Designing a minibinder against a Streptomyces glycosyl transferase domain

A surface that mixes greasy side chains, small alanines and charged groups poses a chemical problem: a binder must shield the nonpolar parts from water without stranding polar groups that need partners. The target here, a glycosyl transferase family 28 C-terminal domain-containing protein from Streptomyces, offered such a surface, built mostly from helices. All structures and binding outcomes below came from computer prediction, and none was measured experimentally.

Target sequence: MRYVGPCWWEPPAGERDLLSVRNRLDLVGKPVVYIHLGRVFGGESLWPWIQRAFTGGEFQAVVELGRSTAAPAGLLGTADVTVVRHPWMSPLLERARLVVSSGTSAPVLGALLHQRPLLVSPNGGEQRVLAAACVRAGVAVPVDRARGGDQLSFVAGDDALLARTARMSGDLAQGKSESRAAQAVEEACR

Starting binder, 87 residues: DDEVSEEDLENAELPPAQIRDGVELMLVRANDFVFAFLDNMKGPMDPRIVLWIIDLIEKNGFKLIEKREEPSSVHLKFRRKTPEELQ

Folding the sequences together gives this model.
């Protein structure tokens, strides 16, 4: 297995912010699910599922809001959910046991390269396309909004999903050339 | 029609690819559509790399119909060219 570190550009984590989130996650003391919500296209909010899945269960969540200006007014009262707005993901991806994403490319790529099991919940736009491709490739599972935290336990124990994710991570980490990129384009277009 | 259907999504395929200089390329083929997702690991996206990928895909029979840019990420949507466009 080869870990190549962050594969997208991000500013380094500020020491104070990093210590603050790490101390919070340590205090809660449960395995971490990193949730990156991404852009909203008018689909159903994931917040009711987050609240249900992380109330009294096996896992805690760290939820990245990103550049969204909409703060979740109803995301209160659970000790198992930490909300953040950071320009970096890598230290949280390294800590995460699982990743939940809308299907935007950077958090999907981050989960794959860190070999974290990935759940997807697209809410529109190109999120649907990348999410569907990941599920078909066997490197992601759709969030089942009707379930609670038991789906997370099932996915965390899915060795076949982890093995497929590790294989794709290895392919992404190999040295690349313009000729391999051109070959991949030819294959996708055939 | 330029809209991706549920049937198209059922046929989506994800071959991994990587270019160079910290740029990652993920491709999705969904029937008559090709999507390219580019993410730069080392800084803002170099527009020359984006143009190179567009040219490659267009030479392979697909026409660019949508581009969405962020500082280090570019998402491209293509559809299969019509016979007139192939001439």
């Amino acid at each position: 297995m080869r870990y190549v570190g962050p594969c997208w550009w991000e500013p380094p984590a500020g020491e104070r912010d990093l210590l603050s989130v790490r101390n919070r996650l340590d205090l809660v003391g449960k395995p971490v699910v990193y949730i990156h919500l991404g852009r909203v296209f008018g689909g159903e909010s994931l917040w009711p599922w987050i609240q249900r899945a992380f109330t009294g269960g096996e896992f805690q969540a760290v939820v990245e809001l990103g550049r969204s200006t909409a703060a979740p007014a109803g995301l209160l009262g659970t000790a198992d959910v930490t909300v953040v707005r950071h320009p970096w993901m890598s230290p949280l991806l390294e800590r995460a046991r699982l990743v939940v994403s809308s299907g935007t490319s950077a958090p999907v790529l981050g989960a794959l390269l860190h070999q974290r099991p990935l759940l997807v919940s697209p809410n529109g736009g190109e999120q649907r396309v990348l999410a569907a491709a990941c599920v078909r490739a066997g490197v992601a599972v759709p969030v089942d909004r009707a379930r609670g935290g038991d789906q997370l336990s099932f996915v965390a124990g899915d060795d076949a999903l982890l093995a497929r994710t590790a294989r794709m991570s290895g392919d992404l980490a190999q040295g690349k050339s313009e000729s391999r990129a051109a070959q991949a384009v030819e294959e996708a277009c055939r | 029609d330029d809209e991706v259907s549920e049937e198209d999504l059922e046929n989506a395929e994800l071959p991994p690819a990587q270019i160079r200089d910290g740029v990652e390329l993920m491709l999705v083929r969904a029937n008559d559509f090709v999507f390219a997702f580019l993410d730069n690991m080392k800084g803002p996206m170099d527009p020359r790399i984006v143009l190179w990928i567009i040219d490659l895909i267009e030479k392979n029979g697909f026409k660019l119909i949508e581009k969405r840019e962020e500082p280090s990420s570019v998402h491209l949507k293509f559809r299969r060219k019509t016979p007139e466009e192939l001439q």

Each mutant carried one binder edit and was compared with the incumbent, the best design up to that point.

1. F62H was disfavored by the calculation. On the binder's fourth strand, both rings packed against target C189, but histidine is more polar and probably suited that nonpolar contact less well. Binder R29 also lost its hydrogen bonds to the target backbone at A188 and C189, and new ones from binder R80 evidently did not compensate. F62 stayed.

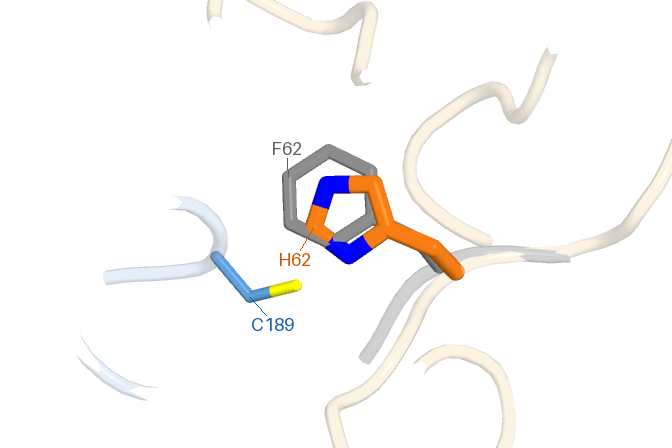
F62H beside target C189, with the old side chain in gray, the new one in orange and target residues in blue. These views use one predicted model apiece and draw its polar contacts as dashes; a bond that most other predictions lack is treated as absent in the text.

2. S72T made no appreciable difference to the calculation. This loop serine only grazed target W9, whereas threonine, with its extra methyl group, packed against it. The added contact brought no predicted gain, and serine was retained.

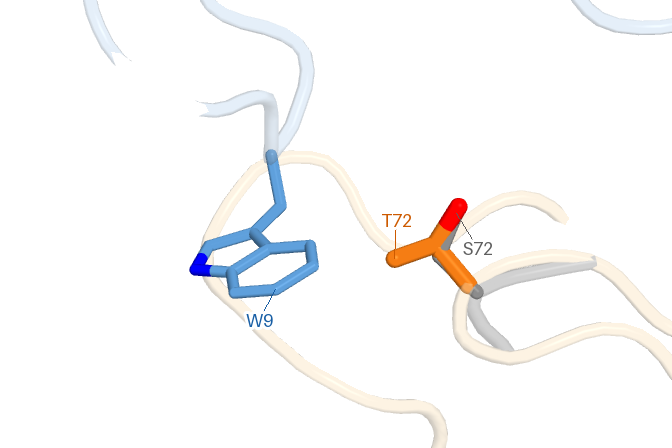
S72T and target W9.

3. The calculation disfavored I57L. From the binder's second helix, isoleucine rested on target V185; leucine kept that contact and reached C189 too, while binder R29 stopped packing against target A188. The two isomers are similarly greasy, so the shifted branch point may have disturbed the local fit. I57 remained.

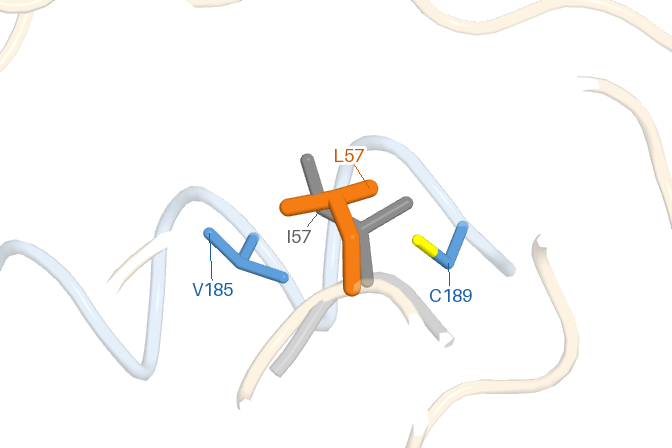
I57L with target V185 and C189.

4. E24F was favored by the calculation and became the incumbent. Glutamate on the second strand had lain against target L109, placing a charge beside a hydrocarbon side chain. Phenylalanine contacted L109, L113 and L172 together. Covering this leucine cluster with a nonpolar ring likely explained the gain, which came even though binder N60 lost contact with target E186.

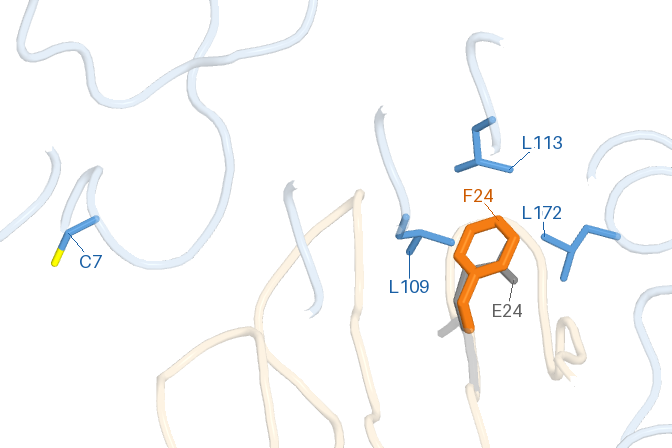
E24F among target C7, L109, L113 and L172.

5. With D39E, the prediction was essentially unchanged. Aspartate on the third strand hydrogen-bonded to target S105 and leaned on L109. The longer glutamate preserved both interactions and added packing against S105 and A106. Either acid apparently served as a partner for the serine, and D39 was kept.

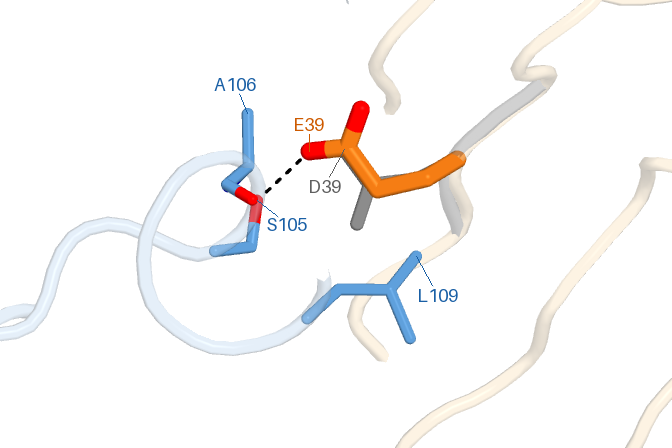
D39E near target S105, A106 and L109.

6. E10A was neither favored nor disfavored. This first-helix residue hydrogen-bonded to target R136 through its own backbone, so alanine could do the same. Binder Q18 lost its packing on target K176 without evident cost. The acidic side chain seemed dispensable, but the edit was not adopted.

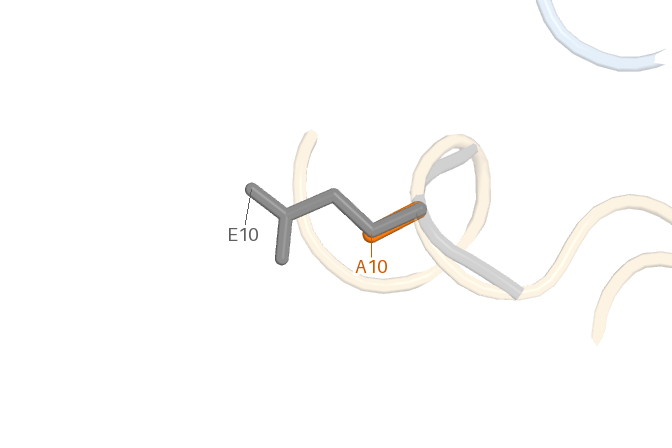
E10A, with no target residue near enough to be drawn.

7. P44L was strongly disfavored by the calculation. The loop proline had packed against target W9, while leucine found no stable contact. Elsewhere, binder Q18 lost its interactions with target L172 and K176, and binder I19 lost its backbone pairing with target S177. Proline restricts backbone motion, so replacing it may have loosened the loop and shifted the wider interface. The incumbent stood.

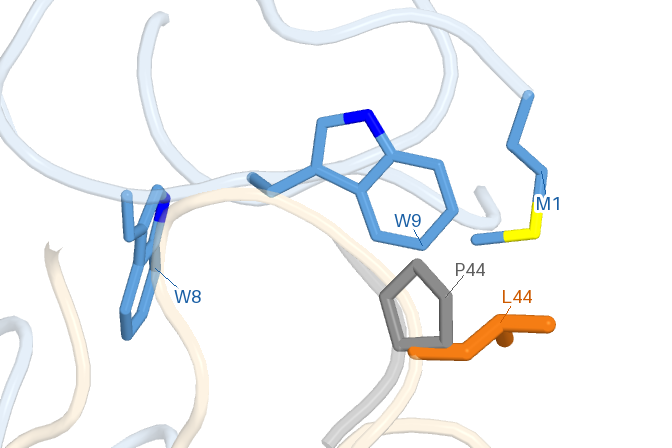
P44L with target M1, W8 and W9.

8. The calculation was indifferent to A17G. Alanine on the first strand brushed target L172, A181 and A184, and glycine brushed only L172. Small gains elsewhere, including a hydrogen bond from binder Q18 to the backbone of target A173, may have offset the missing methyl group. Alanine stayed.

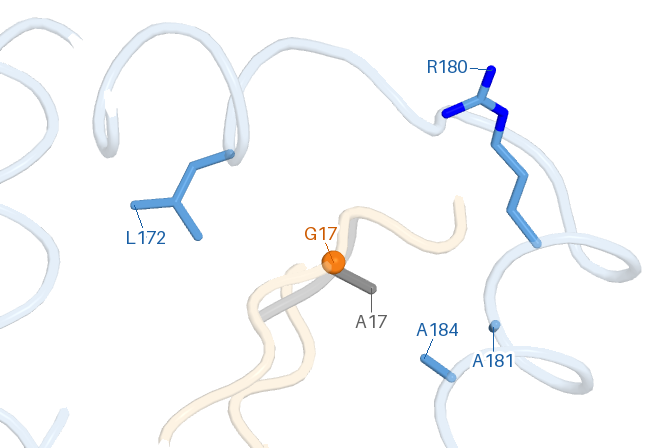
A17G amid target L172, R180, A181 and A184.

9. P71D came out about level with the incumbent and was set aside. This loop proline had no lasting contact with the target, whereas aspartate packed against target W9. As at neighboring position 72, touching that tryptophan did not by itself improve predicted binding.

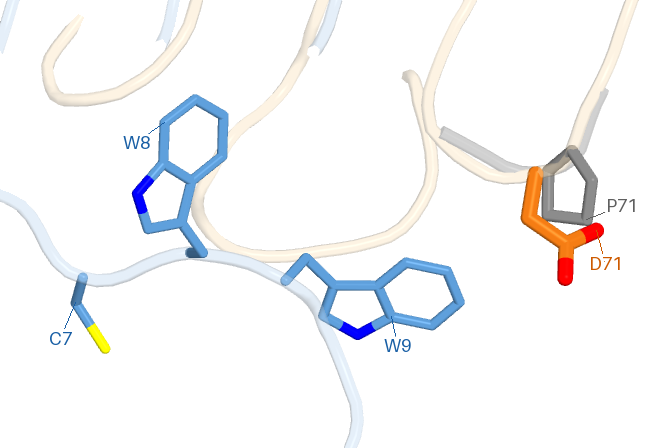
P71D beside target C7, W8 and W9.

10. I19H was disfavored by the calculation. Isoleucine on the first strand had packed against target A181 and paired backbone to backbone with S177. Histidine instead hydrogen-bonded to the backbone of L172 and G175 and lay against A173, G175 and K176. Binder P16 also came away from target M168 and L172. The strand appeared to have shifted, trading nonpolar packing for polar bonds that had to compete with water. I19 was retained.

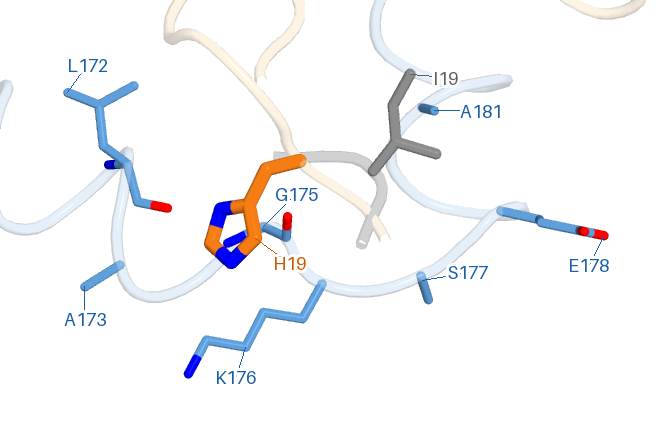
I19H with the target stretch including L172, G175, S177 and A181.

11. The calculation strongly favored P15I, making this mutant the incumbent. Proline on the first strand had scarcely reached target A184 and A188; isoleucine packed against both and against E187. Alanines leave room on a helix face that a larger nonpolar side chain can fill, and isoleucine also suits a strand better than proline does. Both effects may have contributed, and the gain came despite binder E13 now lying near the similarly charged target E187.

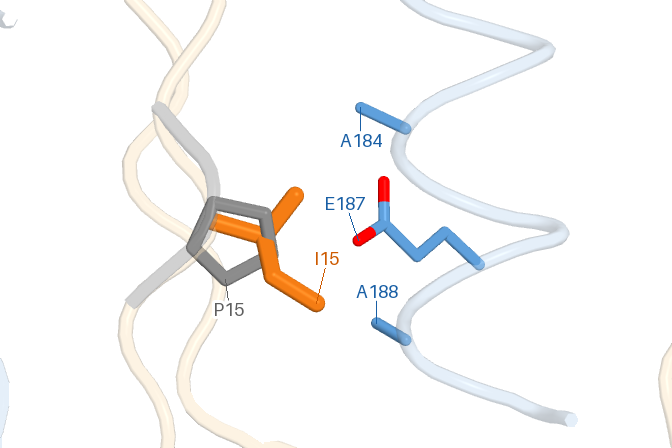
P15I against target A184, E187 and A188.

12. M41Y left the prediction much as it was. The loop methionine packed against target W8. Tyrosine gave up that contact, lying instead against L109 and L113 and hydrogen-bonding to the backbone of A106 and G110. The exchange appeared to be an even one, and methionine remained.

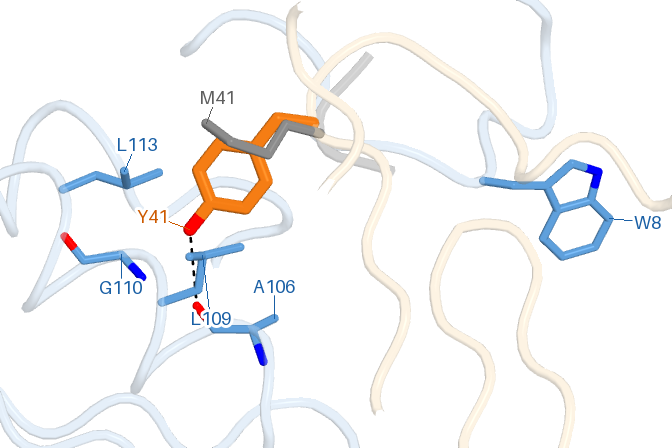
M41Y with target W8, A106, L109, G110 and L113.

13. For L56V, the calculation showed no clear preference. Leucine on the second helix spanned target A182 and V185, while the shorter valine reached only V185. Binder W52 picked up the contact with A182, perhaps making up the difference. L56 was kept.

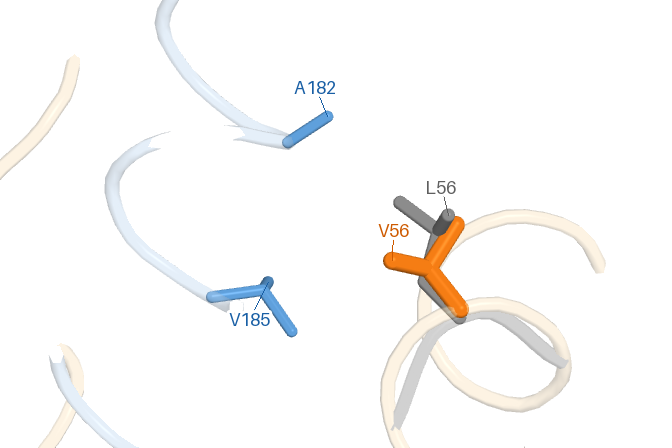
L56V beside target A182 and V185.

14. M41A also proved neutral and was not carried forward. Alanine still touched target W8, as methionine had, and contacted C7 as well. With methionine, tyrosine and alanine faring alike, side-chain size seemed to matter little here.

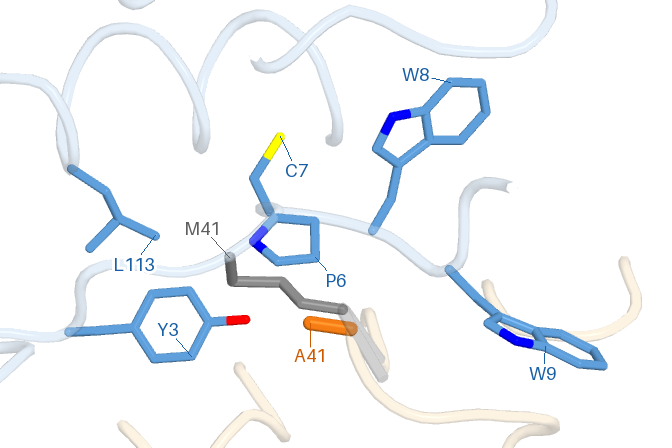
M41A near target C7, W8 and W9.

15. L9Y was no more favored than the incumbent, nor any less. Leucine on the first helix packed against target R128, V129 and A132. Tyrosine kept the first two contacts and lost the third, while binder F37 gained one with V129. The site seemed to accept either side chain, and leucine stayed.

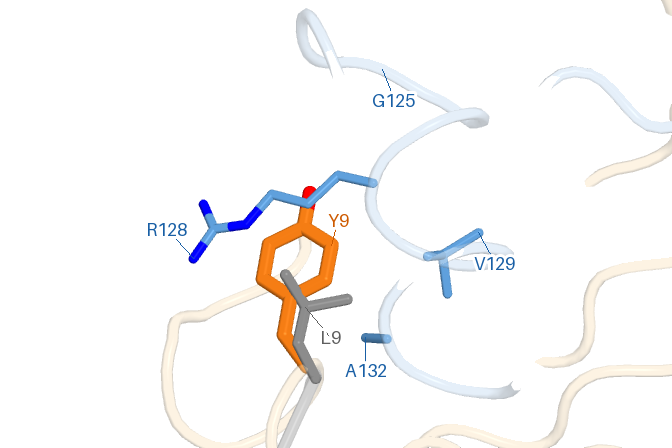
L9Y with target G125, R128, V129 and A132.

The best design was E24F+P15I, which the calculation strongly favored over the start, with a confidently predicted interface.

Final sequence: DDEVSEEDLENAELIPAQIRDGVFLMLVRANDFVFAFLDNMKGPMDPRIVLWIIDLIEKNGFKLIEKREEPSSVHLKFRRKTPEELQ

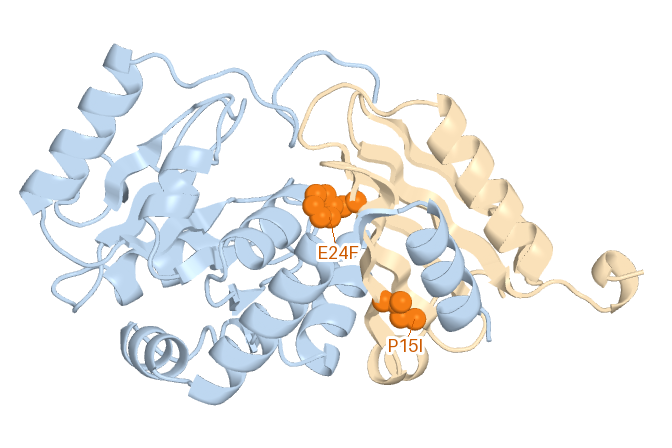
The final complex, with the target in pale blue, the binder in pale orange and the side chains changed from the start as orange spheres.

For this target, the predictions favored nonpolar coverage of two patches: an aromatic ring at binder position 24 for target L109, L113 and L172, and a branched aliphatic side chain at position 15 for target A184 and A188. They also preferred keeping binder P44 on target W9, I19 on A181 with its backbone paired to S177, I57 on V185, and F62 on C189. Binder L14, M26, L27, V28 and F37 supplied further nonpolar packing, and binder E6, R20 and R68 formed salt bridges with target R128, E178 and E126, respectively, though none of these positions was varied.

Binder positions 9, 10, 17, 39, 41, 56, 71 and 72 tolerated the substitutions tried. The predictions argued against histidine at 19 or 62, leucine at 57 and, above all, leucine in place of P44. Extra contacts alone often achieved nothing; the modelled gains came where a nonpolar side chain fitted a nonpolar patch that had been poorly covered.